Shaping a minibinder against a bacterial acyloxyacyl hydrolase

The starting design is a 66-residue minibinder with one strand between two helices, set against a bacterial acyloxyacyl hydrolase, or possibly one domain of it. Every complex here is a model, and every binding outcome is predicted from such models rather than measured.

Target: MFALTASKTVWRSATLPLSLEIDGMVGMQSGVTKLGEVAIAPALRWSGFAWNDVVRTSVRAAPVGISYTSAVSPLETGPSGNGSRLLNWLFLEVALSRPADPSNEFFMRLHHRCAAYDLLNNYGANGDDFFAVGFRRRF

Starting design: HMSAAEIFMILEPEFRRRAEEDGDEGLELSLVLMMPADDDDDEDEEEEIEEQFREFLEAYEEIFLQ

The binder's strand slots between two target strands, making backbone hydrogen bonds with the stretch from Met1 to Ser7 on one side and Phe131 to Phe139 on the other. Its first helix lies over the target's Phe2, Leu4, Ala6 and Phe139, and its second over Phe2, Val133 and Phe135. All substitutions are in the binder, and each step is compared with the working design, the best so far.

1. Leu31Gly/Ala37Asp leaves computed binding about level. Gly31 keeps the backbone bond to target Phe135 but loses the side-chain contact, and Asp37 gives up alanine's backbone bond to target Asp129. The contacts do not explain why this costs so little. The starting design stays.

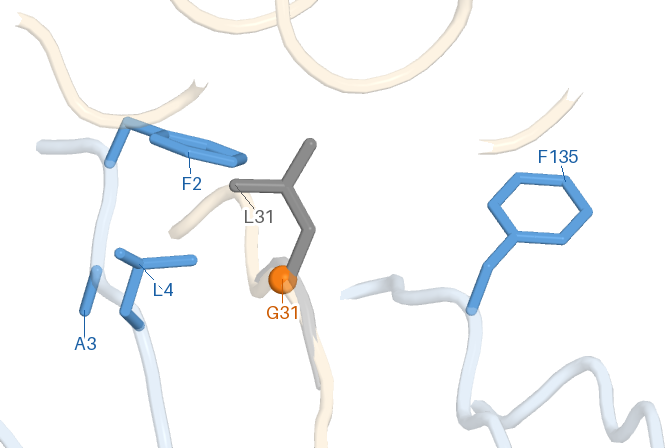
Leu31Gly beside target Phe2, Leu4 and Phe135, with the old side chain gray, the new one orange and target residues blue. In every panel, a dashed line is a polar contact in that particular model; the text follows the consensus of the predictions, so the two can differ.

2. With Val32Glu/Ala37Met, computed binding goes up. Glu32 keeps valine's contacts with target Ala3 and Phe107 and adds a salt bridge to Arg109 and a hydrogen bond to His111. Met37 reaches beyond target Asp129 and Phe130 to Leu110 and Phe131. A well-placed charge and a longer nonpolar side chain could each help, and both enter the working design.

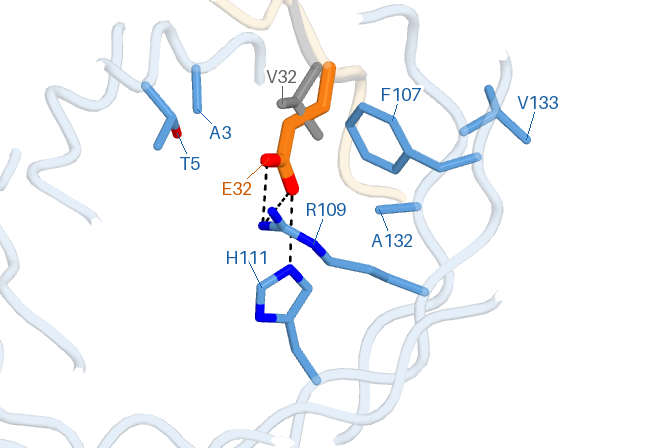
Val32Glu with target Ala3, Phe107, Arg109 and His111.

3. Ser30Val/Phe56Gln/Phe64Met sends computed binding sharply down, and no reliable complex emerges. Valine cannot make serine's hydrogen bond to target Arg136, and glutamine puts a polar group where Phe56 covers target Phe2, Val133 and Phe135. Either may contribute, as may losing the ring that meets target Asn104, Phe135 and Arg137.

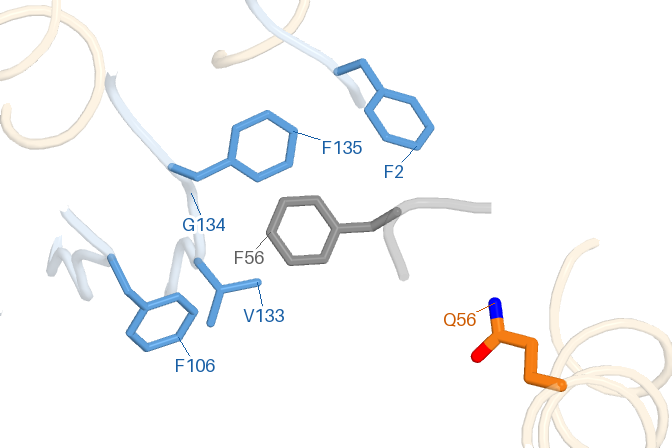
Phe56Gln, overlaid on the earlier pose, near target Phe2, Val133 and Phe135.

4. Asp24Ile/Tyr60Phe makes little difference to computed binding and is not kept. Ile24 trades a salt bridge with target Lys8 for simple contact, while Phe60 meets target Phe135 as tyrosine does. Neither that bridge nor the hydroxyl seems essential.

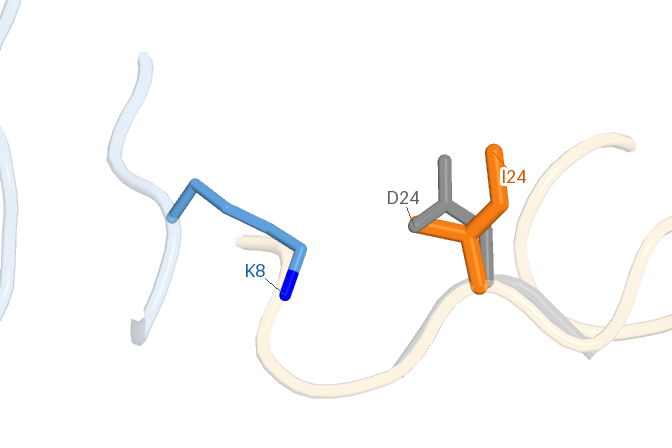
Asp24Ile next to target Lys8.

5. Computed binding falls steeply with Phe15Leu/Gln52Glu, and the placement becomes uncertain. Phe15 rests against target Ala6 and Phe139, a space leucine may fill less well. Gln52 lies against target Phe2 and hydrogen-bonds to the Met1 backbone, where a charge might be unwelcome.

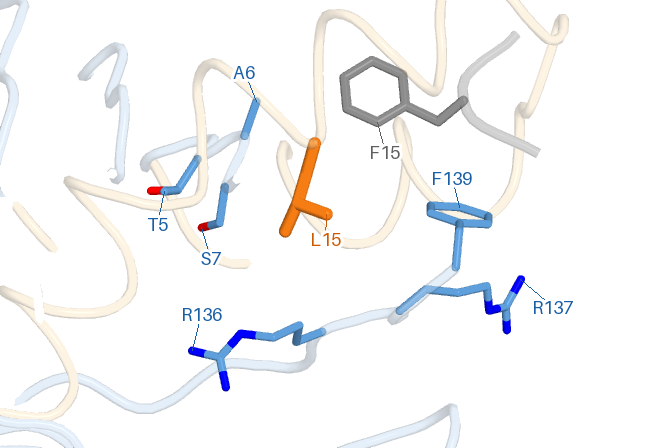
Phe15Leu, overlaid on the earlier pose, near target Ala6 and Phe139.

6. Glu28Ser/Met34Leu/Phe64Met raises computed binding substantially. Ser28 keeps the backbone bond to target Ser7 and gives up salt bridges with Arg45, Arg136 and Arg138, but also escapes the like charge of target Glu21. Leu34 retains target Met1, His111 and Phe130 while leaving Trp89, and Met64 retains Asn104 and Phe135 while leaving Arg137. Nearby, binder Glu32 gains a hydrogen bond to target Thr5. Less repulsion and a better-seated strand may help, though the contacts hardly explain so large a gain. All three join the working design.

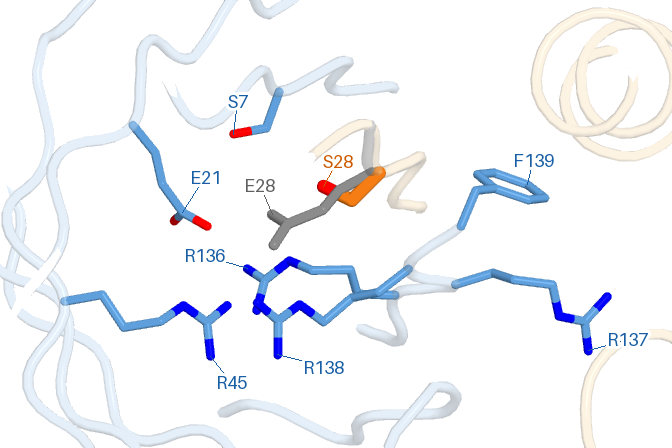
Glu28Ser among target Glu21, Arg45, Arg136 and Arg138.

7. After Leu29Ala/Met37Gln/Glu55Asn, computed binding drops far, with no dependable docking. Glutamine brings a polar tip to the site where Met37 meets target Leu110, Phe130 and Phe131, a plausible cost. Leu29 binds target Arg137 through its backbone and Glu55 touches target Phe2, but their shares are unknown.

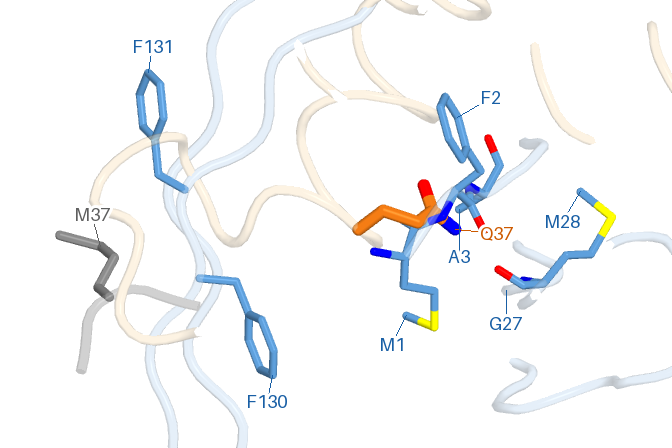
Met37Gln, overlaid on the earlier pose, with target Met1, Phe130 and Phe131.

8. Phe15Tyr/Gly26Asp/Leu29Tyr takes computed binding a long way down, and the model finds no trustworthy arrangement. Tyrosine adds a hydroxyl where Phe15 meets target Ala6 and Phe139, and bulk at position 29, which pairs with target Arg137. Aspartate may restrict the loop where Gly26 bonds to target Thr9.

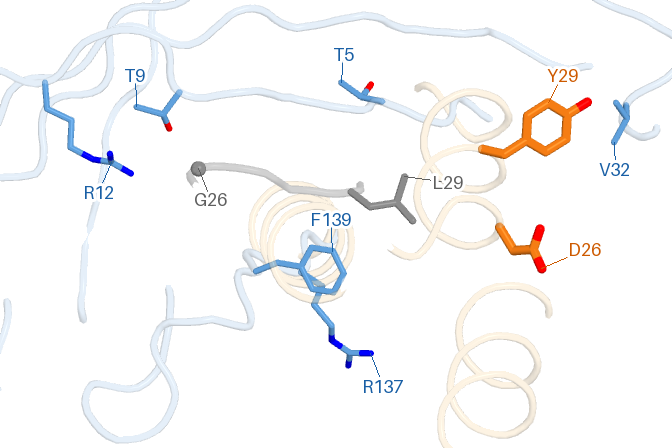
Leu29Tyr and Gly26Asp, overlaid on the earlier pose, near target Thr9, Arg12 and Arg137.

9. Met37Ile/Phe56Leu/Met64Phe lowers computed binding greatly. Ile37 no longer reaches target Leu110, and Leu56 loses Phe106 and Gly134. Phe64 adds contact with target Arg136 and Arg137, but binder Phe8 and Ala59 part from target Phe135. Thinner cover over this nonpolar patch is a likely cost.

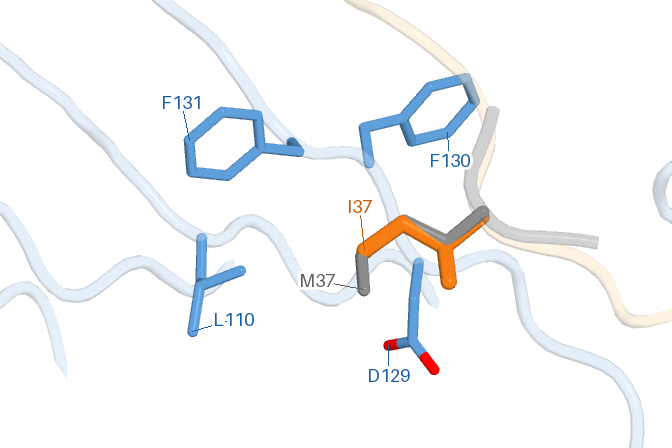
Met37Ile with target Leu110, Asp129, Phe130 and Phe131.

10. A large fall in computed binding follows Leu31Gly/Leu34Phe/Met64Phe. Leu31 now touches target Phe2, Leu4 and Phe135, and glycine forfeits that packing. Phe34 spreads onto target Ala3, Met25 and Ala132, while Phe64 leaves Asn104 and Phe135 for Arg137. Since Gly31 is tolerated in step 1, the loss may depend on the accompanying substitutions or the changed working design.

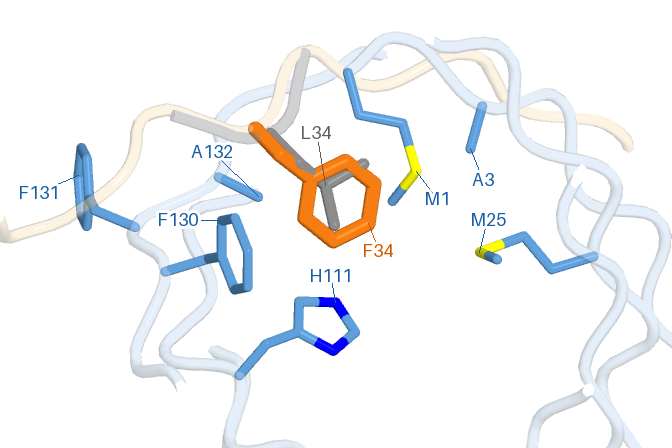
Leu34Phe with target Met1, Ala3, Met25, His111 and Phe130.

11. With Arg16Lys/Gly26Asp/Leu31Gly, computed binding goes down heavily. Lys16, like arginine, touches target Phe139 and sits near the positive Arg137. Asp26 gains a salt bridge to target Arg12, but binder Asp24 and Glu25 lose their bonds to target Lys8, and Gly31 again sheds leucine's packing. The disturbed loop and the vacated space may together outweigh the new bridge.

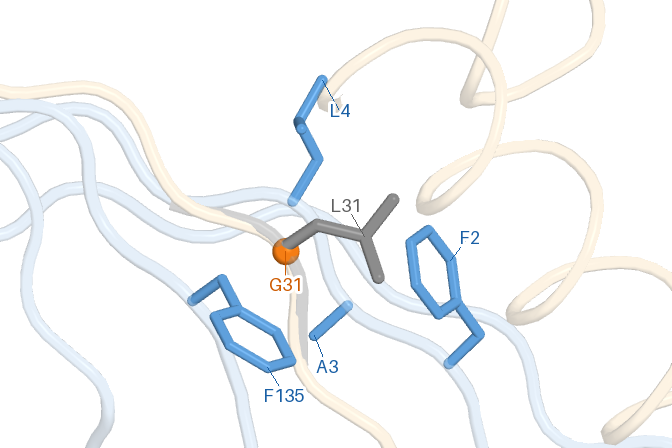
Leu31Gly beside target Phe2, Ala3, Leu4 and Phe135.

12. Met2Trp/Leu34Met brings computed binding down. Binder Met2 only grazes target Gly31 and Val32, and tryptophan finds no lasting partner. Met34 keeps leucine's contacts and adds target Met25, but binder Glu32 loses its bond to target Thr5. This fits a preference for leucine, without isolating it.

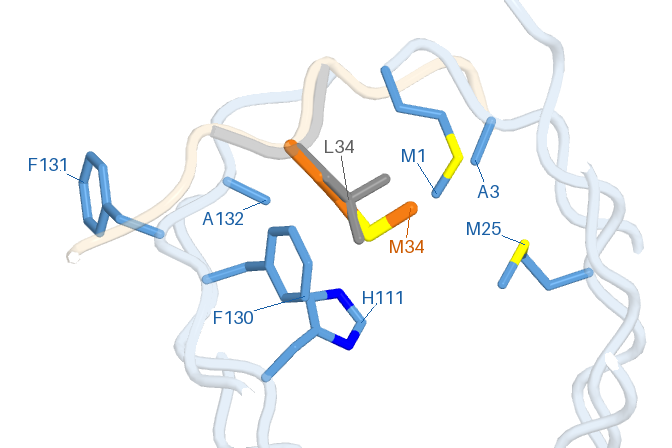
Leu34Met with target Met1, Met25, His111 and Phe130.

13. Computed binding sinks markedly with Glu12Phe/Tyr60Leu. Phe12 still touches target Arg137 and Phe139 but cannot make glutamate's salt bridge to the arginine. Leu60 stays against target Phe135, while binder Leu31 loses target Phe2 and Leu4. Both the missing charge and looser packing could matter.

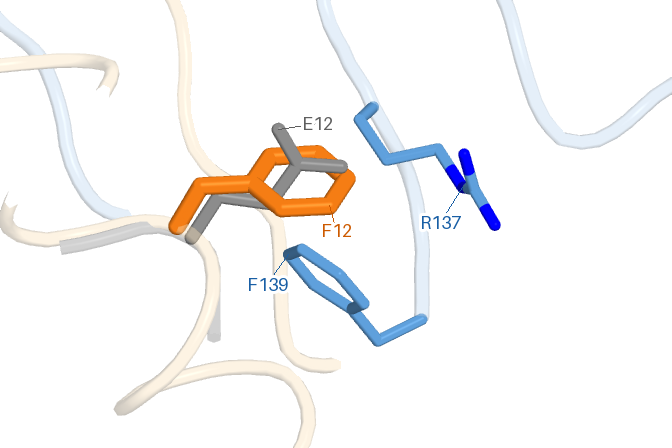
Glu12Phe against target Arg137 and Phe139.

14. Phe8Glu/Gly26Ile/Leu34Lys cuts computed binding severely, leaving the complex poorly defined. Charges replace Phe8, which covers target Leu4 and Phe135, and Leu34, which lies among Met1, His111 and Phe130. Burying them would probably be costly, and branched isoleucine may strain the loop beside target Thr9.

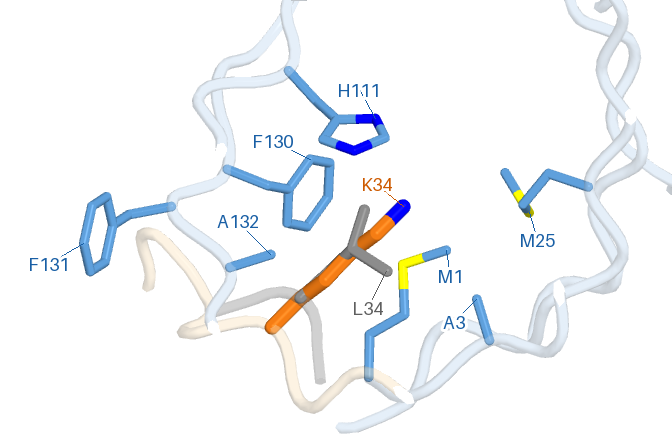
Leu34Lys with target Met1, His111 and Phe130.

15. Under Arg16Phe/Glu32Phe, computed binding goes far down. Phe16 keeps target Phe139 and removes the like charge near Arg137. Phe32 gains target Met25 and Ala132 but loses the bonds to Thr5, Arg109 and His111. Together with step 2, this suggests the site prefers a polar partner to more bulk.

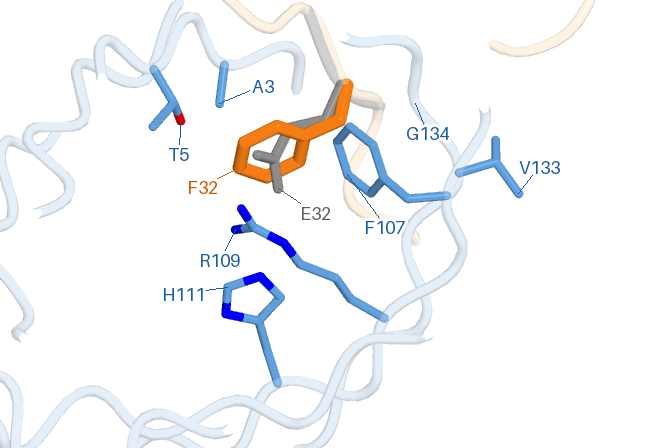
Glu32Phe with target Thr5, Phe107, Arg109 and His111.

16. Leu29Met/Gln52Glu/Phe56Tyr produces a steep decline in computed binding. Met29 gains target Phe139, and Glu52 leaves target Phe2 for target Ser30 and the Met1 backbone. Tyr56 loses target Phe106, and binder Phe53 loses Val133. Added polarity may unsettle the second helix on this nonpolar surface.

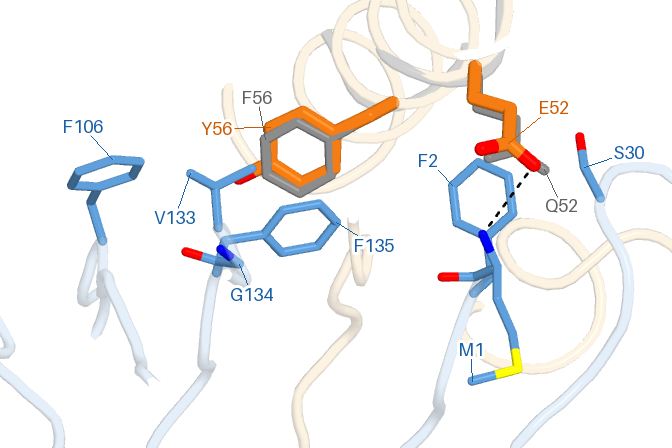
Phe56Tyr and Gln52Glu near target Met1, Phe2, Phe106 and Phe135.

17. For Arg16Glu/Phe56Met, computed binding is much lower. Glu16 turns repulsion with target Arg137 into a salt bridge, but Met56 merely brushes target Phe2, abandoning phenylalanine's broad footprint. Binder Leu31 also loses target Phe2 and Phe135. The lost packing apparently outweighs the better charge match.

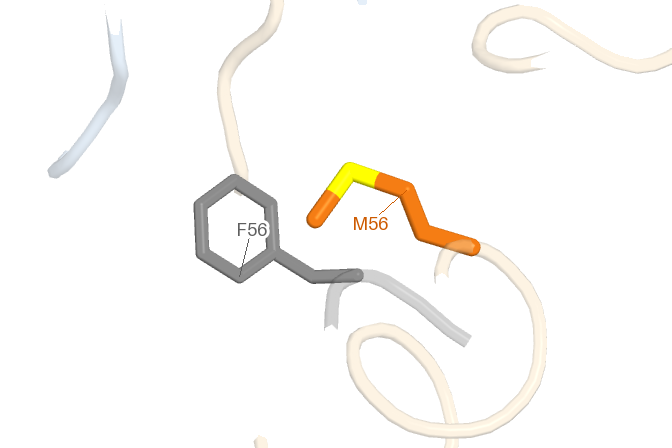
Phe56Met, with the old binder overlaid on the new pose and no target residue near enough to draw.

18. Arg16Lys/Tyr60Glu drives computed binding strongly down. Lys16 keeps target Phe139, while Glu60 hardly reaches the Phe135 that tyrosine covers. Binder Leu31 loses target Phe2 and Phe135, and Phe56 loses Phe106. Alongside steps 4 and 13, this suggests that position 60 benefits from an aromatic ring.

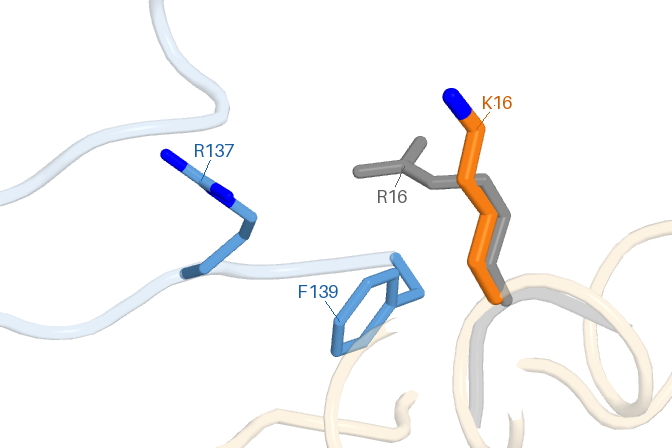
Arg16Lys near target Arg137 and Phe139.

The best design overall comes from step 6 and carries Glu28Ser/Val32Glu/Met34Leu/Ala37Met/Phe64Met. Its modeled interface is confident, and its computed binding is far above that of the start.

Final design: HMSAAEIFMILEPEFRRRAEEDGDEGLSLSLELLMPMDDDDDEDEEEEIEEQFREFLEAYEEIMLQ

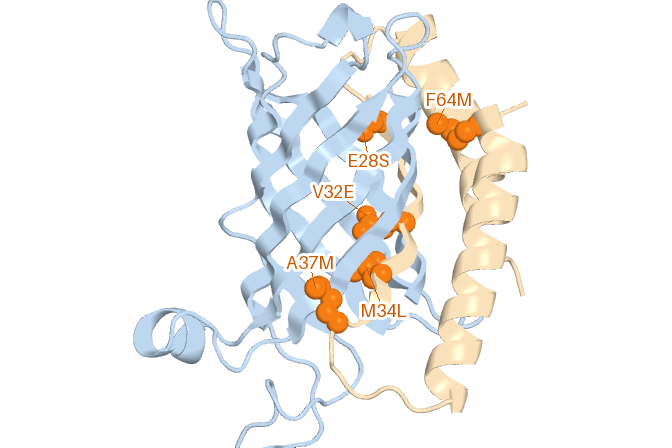
The final complex, with the target pale blue, the binder pale orange and side chains that differ from the start as orange spheres.

The predictions favor a binder strand that pairs with both flanking target strands from position 27 to 35. Along it they favor a small serine at 28, glutamate at 32 facing target Thr5, Arg109 and His111, and leucine at 34 near target Phe130, followed by methionine at 37 reaching target Leu110. The target's patch of Phe2, Leu4, Val133 and Phe135 appears to want close nonpolar cover from binder Phe8, Leu31, Phe56, an aromatic residue at 60 and Met64. Toward the other end, the favored design sets Phe15 against target Phe139, pairs Glu12 with target Arg137 and keeps Gly26 in the loop.

The predictions argue against placing charges on the nonpolar patches, replacing Phe56, or trading the glutamates at 12 and 32 for bulk. Extra salt bridges do not reliably raise computed binding, especially when packing is lost elsewhere. Because every step combines substitutions, these preferences for single positions remain inferences.